# Minibinder mutations against a late promoter transcription accessory protein

The target is the late promoter transcription accessory protein from Caudoviricetes sp.

Target sequence: MKKKKTMPKFEEMELFSKQILFLAEKEELSYIDAVTEHCEKIGLEVEVAATLITPFLVSKISEEARRNNLIEKSPVLPI

Starting binder: DDDDDDDDDEADRRRRKRILLLMLIVEAETSDFIRDRRQNGDDGDEIEEILELYQKFKDLGEQATKNPDDEDLYKKFIEALREILAKIAN

In silico complex, binder last:
């Protein structure tokens, strides 16, 4: 297919956001983890992904960060 | 003779990606917040406080990216993240 005149940027951003929302719900991931997992699957650089994140998705990720959902607990190691 | 030492590298890579993405998101949120405050003729003390928090956050993110297995740096980065986002929300 001819992508020379490419899909408008906002359509790419909407598709990306829908994919992230779907992935987060399906796998019960945080939105930030859904973004990073999706980037790994398709080989997308995070810097490029950041240009595709809608303001709506930014708000969701910021809410998660404020709730301290982004600190992972280490496995408990016995002494 | 095939050891699985690469597991640590993958965990480090995932943390670096998380840190980078969070830094990009906070940069955008901070810029929008400051723009809104300046357009409303806002208090320069609040803007200065936000800029100081952002610089600390950015410095910690760069350090945590260079040392992704340092849990103390990562926790400090996340605490700085929460501080700046709390200021923006309030």
């Amino acid at each position: 297919m001819k992508k020379k005149k490419t899909m408008p940027k906002f359509e790419e951003m909407e598709l990306f956001s829908k994919q992230i929302l779907f992935l987060a719900e399906k796998e019960e991931l945080s939105y930030i983890d859904a973004v990073t997992e999706h980037c790994e699957k398709i080989g997308l650089e995070v810097e490029v992904a950041a240009t595709l994140i809608t303001p709506f998705l930014v708000s969701k990720i910021s809410e998660e960060a404020r709730r301290n959902n982004l600190i992972e607990k280490s496995p408990v190691l016995p002494i | 003779d095939d050891d699985d030492d690469d597991d640590d590298d993958e965990a480090d890579r995932r943390r670096r990606k998380r840190i980078l993405l969070l830094m990009l998101i906070v940069e955008a949120e901070t810029s929008d917040f400051i723009r809104d405050r300046r357009q409303n003729g806002d208090d320069g003390d609040e803007i200065e406080e936000i800029l100081e928090l952002y610089q600390k956050f950015k410095d910690l993110g760069e350090q945590a990216t260079k040392n992704p297995d340092d849990e103390d740096l990562y926790k400090k980065f996340i605490e700085a993240l929460r501080e700046i986002l709390a200021k923006i929300a309030n």

Every structure and outcome here is a computed prediction, and no binding was measured.

## L21M and R82I

With L21M and R82I, the variant ranks far lower than the starting design. Originally, the binder's L21 in helix 1 sits in a hydrophobic patch of target I32, V35, V46 and A50, while R82 in helix 3 lies against target A65 and N68. No reliable complex emerges, so neither mutation can be singled out.

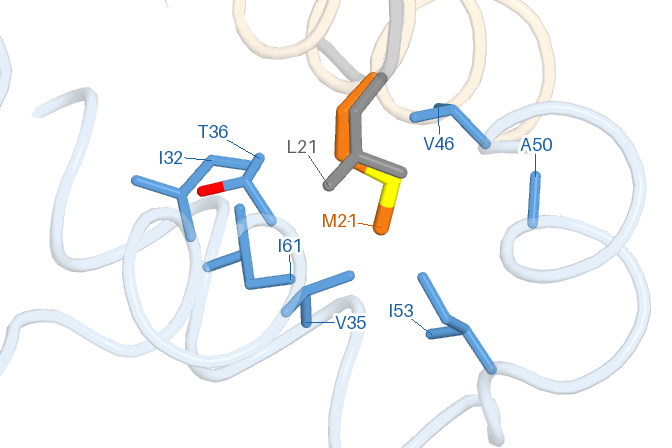
L21M overlaid on the earlier pose near target I32, V35, V46 and A50, with the old side chain gray, the new one orange and target residues blue. These views use one predicted model apiece and draw its polar contacts as dashes; the description keeps to bonds found in a majority of the models.

## L20V, L21W and L22W

L20V, L21W and L22W together rank far lower. In the current lead, these helix 1 leucines cover target V46, the hydrophobic patch, and I32 and L70, respectively. Adjacent tryptophans may be too bulky here, though the placement is too uncertain to show a clash.

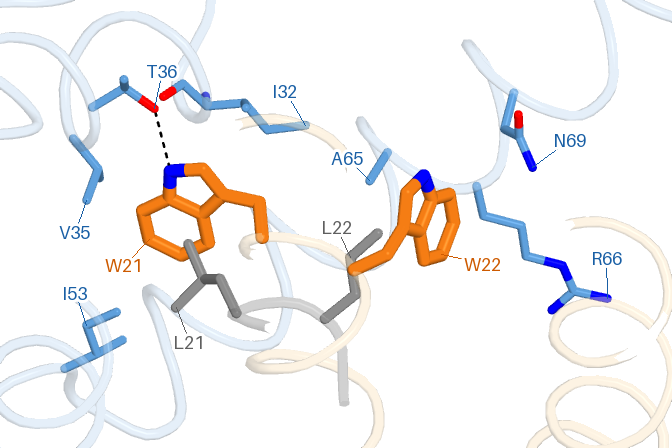
L21W and L22W near target I32, V35, T36 and I53.

## R18I and I78V

Pairing R18I with I78V sends the variant far lower, with no dependable pose. The binder's R18 rests on target I32, forms a salt bridge with D33 and hydrogen-bonds to the L70 backbone. Isoleucine can make neither polar interaction, and valine at 78 shortens a helix 3 side chain that meets target L70 and I71.

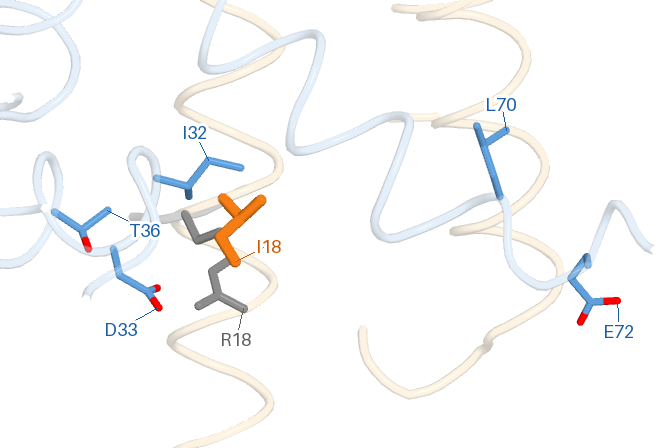
R18I near target I32, D33 and L70.

## K17I, L22P and L24M

The variant carrying K17I, L22P and L24M ranks far lower. In the lead's helix 1, K17 touches target T36 and V46, L22 touches I32 and L70, and L24 touches E47 and A50. Proline is a natural suspect because it interrupts helical hydrogen bonding, but there is no trustworthy structure to confirm this.

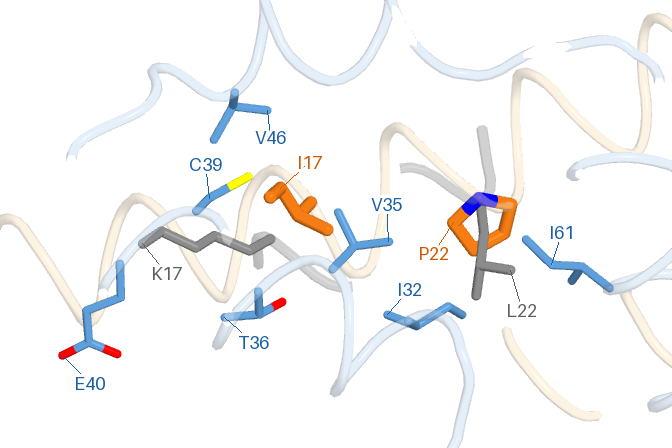
K17I and L22P near target I32, T36 and V46.

## R18M, L21I and A86M

R18M, L21I and A86M rank far lower and leave the docking uncertain. Methionine cannot reproduce R18's salt bridge to target D33, and isoleucine alters the shape offered to the hydrophobic patch. Binder A86 only grazes target R66, so it has little contact to lose.

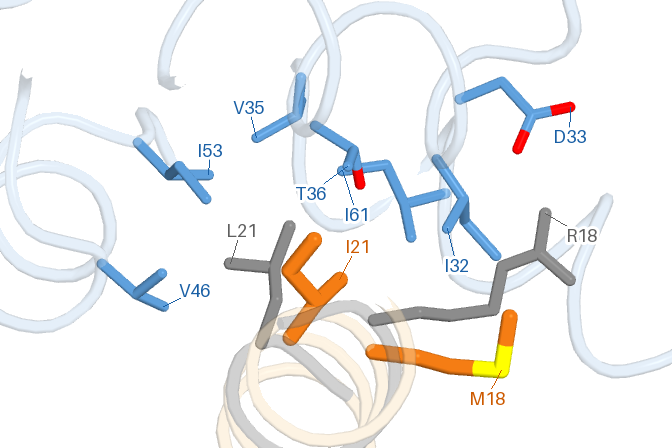
L21I and R18M near target I32, D33, V35 and V46.

## R82K, L85F and A86D

With R82K, L85F and A86D, the variant ranks higher and becomes the current lead. In helix 3, K82 trades target A65 and N68 for R66. F85 keeps leucine's contact with S62 and spreads across A65 and R66, while D86 gains a salt bridge to R66. The mutations share the credit, and plausibly suit an arginine whose long stem offers packing and whose tip attracts a carboxylate.

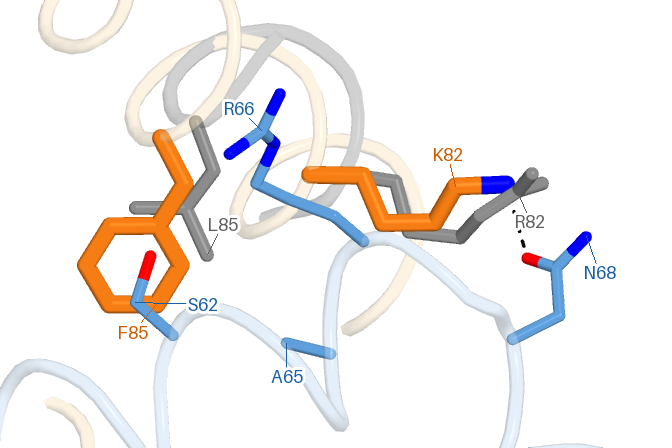
R82K and L85F near target S62, A65, R66 and N68.

## R15Q and R18H

R15Q with R18H ranks far lower. Binder position 15 has no stable partner either way. H18 still touches target I32 but loses the D33 salt bridge and L70 backbone hydrogen bond, probably because histidine is shorter and mostly neutral. The bridge from binder R13 to target E40 also disappears.

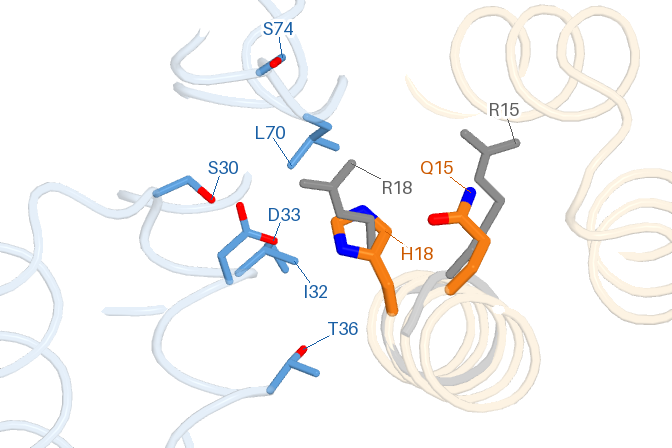
R18H and R15Q near target I32, D33 and L70.

## L24V, E29M and D86Y

Combining L24V, E29M and D86Y gives a variant that ranks far lower and cannot be placed reliably. In the lead, L24 lies over target V46, E47 and A50, and E29 leans on V58. Valine has less reach, methionine removes a charge, and tyrosine forfeits D86's salt bridge to target R66; any could contribute.

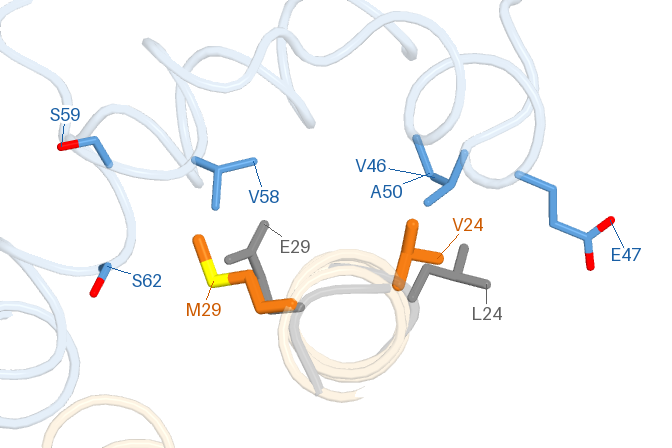
E29M and L24V overlaid on the earlier pose near target V46, E47, A50 and V58.

## E10L and L21F

E10L and L21F rank lower. L10 removes an acid from beside target E40 without finding a partner. F21 retains the hydrophobic patch and extends to target A49 and I53. Both changes look favorable, so the contacts do not explain the drop, although the ring may fit less comfortably than leucine.

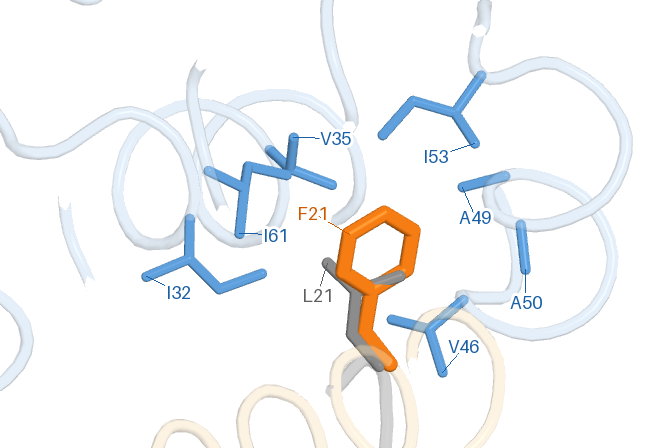
L21F among target I32, V35, V46, A49, A50 and I53.

## R13Q and L22V

The R13Q and L22V variant ranks far lower. Neutral Q13 loses the salt bridge to target E40, and the shorter V22 holds I32 but misses L70. Binder R18 also loses its hydrogen bond to the target's L70 backbone, suggesting a disturbance beyond the mutated residues.

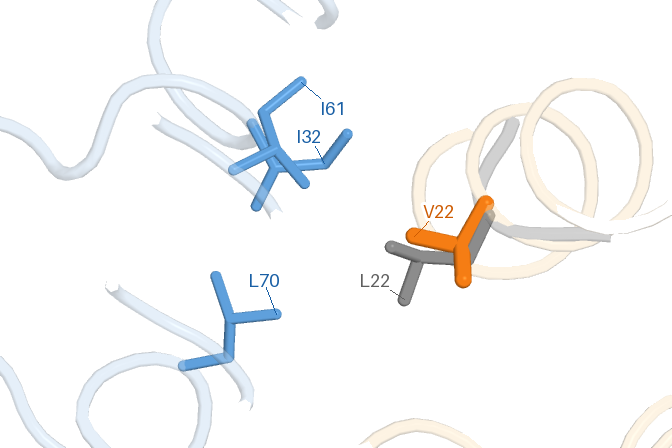
L22V near target I32 and L70.

## R18E, L21V and A89W

R18E, L21V and A89W put the variant far lower, without a credible complex. Glutamate at 18 would face the like-charged target D33, and valine would fill less of the hydrophobic patch. W89 adds bulk where alanine only brushes target R66.

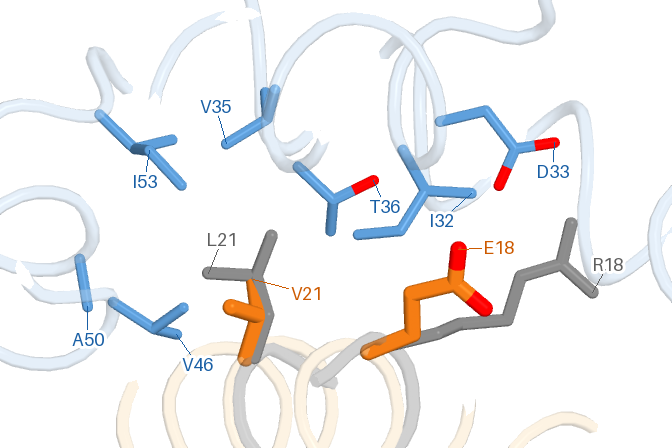
R18E and L21V overlaid on the earlier pose near target I32, D33, V35 and V46.

## L24G, E29L and K82Y

With L24G, E29L and K82Y, the design ranks far lower. Glycine removes the side chain covering target V46, E47 and A50, and may loosen helix 1. The other mutations replace residues touching target V58 and R66, but the arrangement is too uncertain to judge their fit.

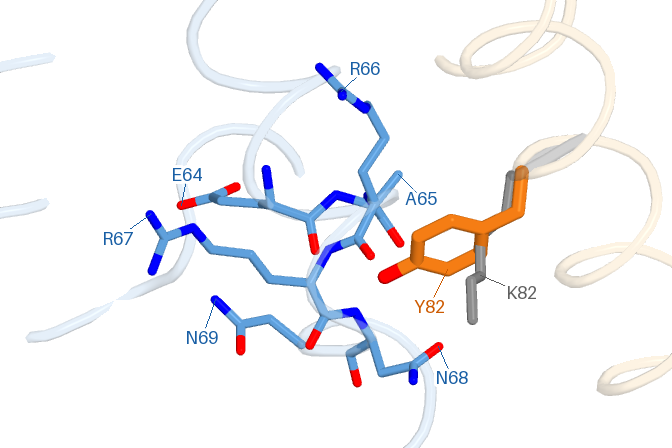
K82Y overlaid on the earlier pose near target A65, R66 and N68.

## E29M and F85D

E29M plus F85D ranks far lower, with no settled pose. Aspartate could in principle pair with target R66, but cannot replace the ring's broad contact with S62, A65 and R66. E29M, beside target V58, may also be responsible.

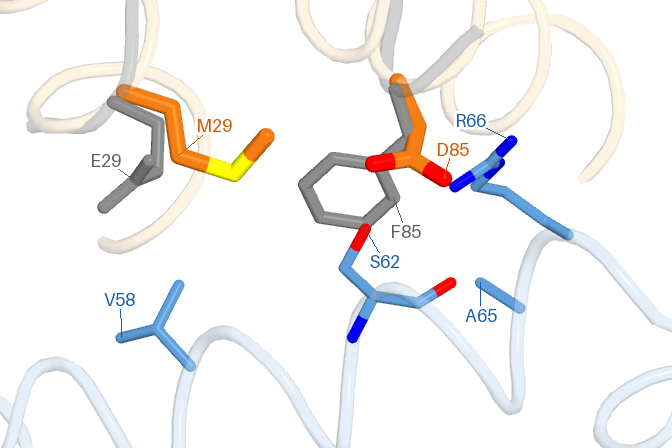
F85D and E29M overlaid on the earlier pose near target V58, S62, A65 and R66.

## D2N, I78L and N90Q

D2N, I78L and N90Q rank higher, and all are carried into the new lead. Binder positions 2 and 90 lie in terminal loops with no lasting target contact, and L78 meets target L70 and I71 just as isoleucine does. These contacts leave the gain unexplained, though leucine's stronger preference for helices could help.

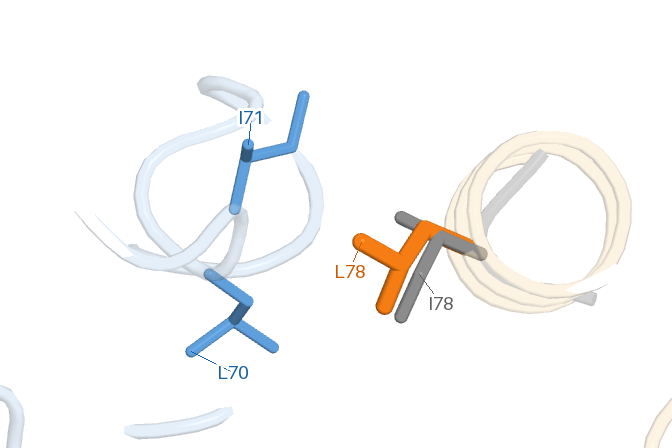
I78L beside target L70 and I71.

## R14K and Y74K

R14K with Y74K ranks far lower. Where R14 only skims target E40, K14 packs against it and bridges to E37. K74, however, loses tyrosine's light touch on target L70 and E72. Binder R15 also loses the bridge to E72 it has in the lead, and R18 lets go of L70. Losses along this target loop may outweigh the new salt bridge.

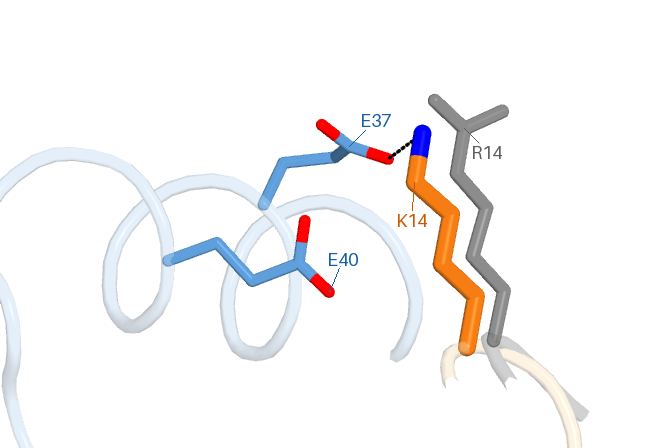
R14K beside target E37 and E40.

## R13V, R18L and Y74H

The combination of R13V, R18L and Y74H ranks far lower and yields no reliable docking. In the lead, R13 only grazes target E40, as Y74 does L70 and E72. The clearest chemical loss is at 18, where leucine can neither pair with target D33 nor hydrogen-bond to the L70 backbone.

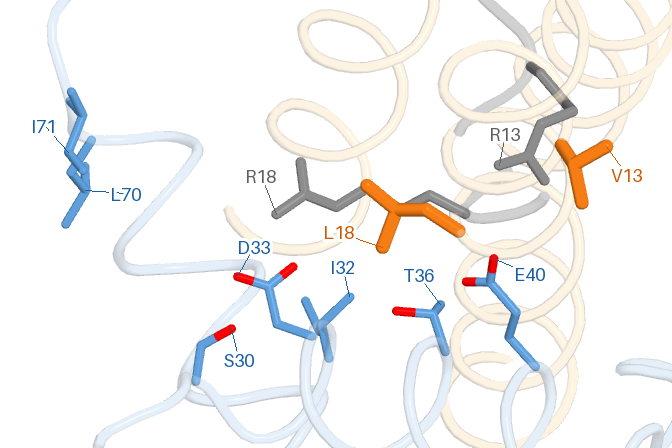
R18L and R13V near target I32, D33, E40 and L70.

## D3M and L20R

With D3M and L20R, the variant ranks higher and takes over as the lead. Binder position 3 makes no persistent contact before or after. R20 preserves leucine's packing on target V46 and adds a salt bridge to E47. Arginine's hydrocarbon stem and charged tip seem well matched to these neighbors, although D3M may also contribute.

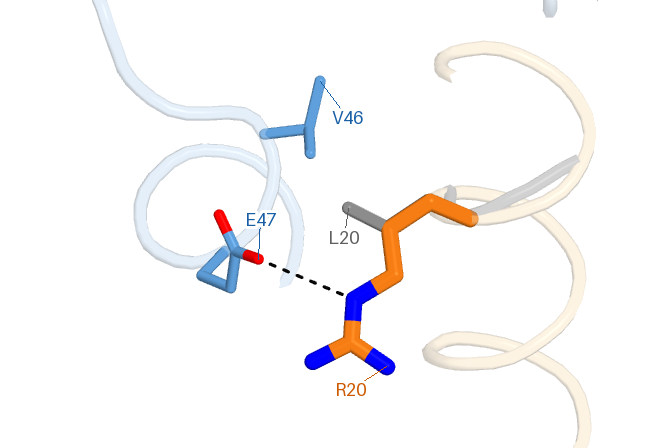
L20R beside target V46 and E47.

## D7E, D9A and R18K

D7E, D9A and R18K rank about level with the lead, which stays in place. Binder positions 7 and 9 remain without steady partners. K18 gives up packing on target L70 but keeps the I32 contact, the D33 salt bridge and the L70 backbone hydrogen bond. A long, positive side chain therefore seems to be what matters here.

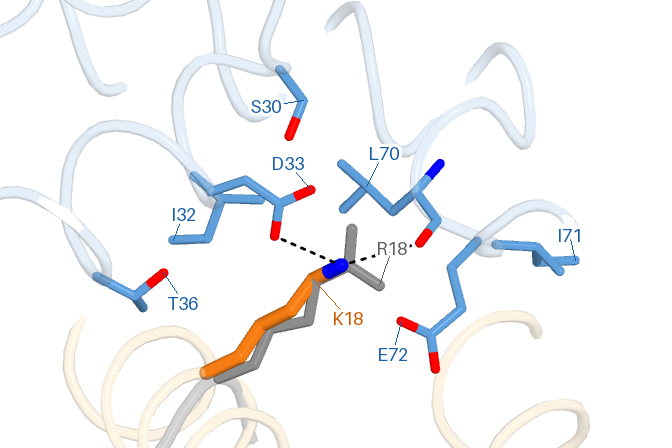
R18K near target I32, D33 and L70.

## L78P, K82I and D86N

L78P, K82I and D86N rank far lower. P78 shifts from target L70 to L77, I82 moves from R66 to A65 and N69, and N86 loses the R66 salt bridge. Binder R15 and Y74 pick up target I79, and K17 picks up V46, but R18 leaves I32, L81 leaves A65 and F85 leaves R66. Such widespread rearrangement would fit proline distorting helix 3.

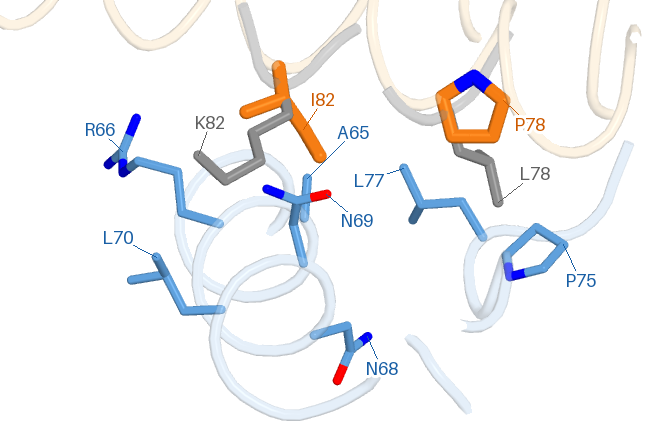
K82I and L78P near target A65, R66, N69, L70 and L77.

## The final design

The best design is the lead that gained D3M and L20R, and it also carries D2N, I78L, R82K, L85F, A86D and N90Q. It ranks far higher than the start, with a confidently predicted interface.

Final binder: DNMDDDDDDEADRRRRKRIRLLMLIVEAETSDFIRDRRQNGDDGDEIEEILELYQKFKDLGEQATKNPDDEDLYKKFLEALKEIFDKIAQ

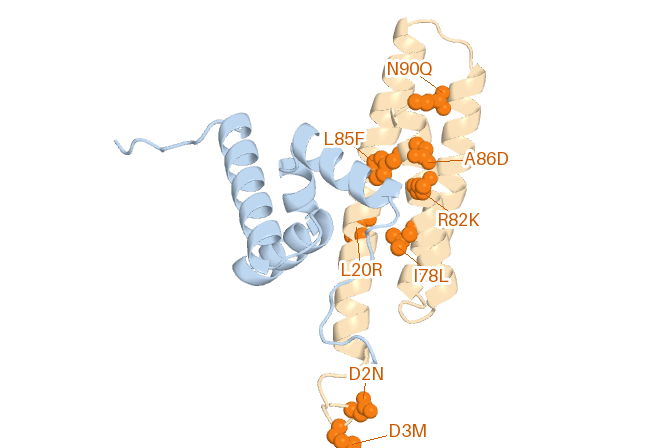
The final complex, with the target pale blue, the binder pale orange and side chains that differ from the start as orange spheres.

## What this target wants from a binder

The predictions favor a hydrophobic face on helix 1, bordered by positive charge. Binder L21, L22, L24 and I25 cover target I32, V35, V46, A50, I53 and V58, with E29 also resting on V58. Position 18 calls for arginine or lysine to reach target D33 and the L70 backbone. Binder R13, R14, R15 and R20 pair with target E40, E37, E72 and E47, respectively.

On helix 3, the favored arrangement has leucines at 78 and 81 against target L70 and A65, an aromatic ring at 85 across S62, A65 and R66, and K82 and D86 engaging R66.

The modelled results argue against neutral or acidic residues at 18, reshaping the leucines at 21, 22 and 24, putting proline in either helix, and sacrificing contact with the target's L70 loop. Because every variant combines mutations, these preferences remain inferences about individual positions.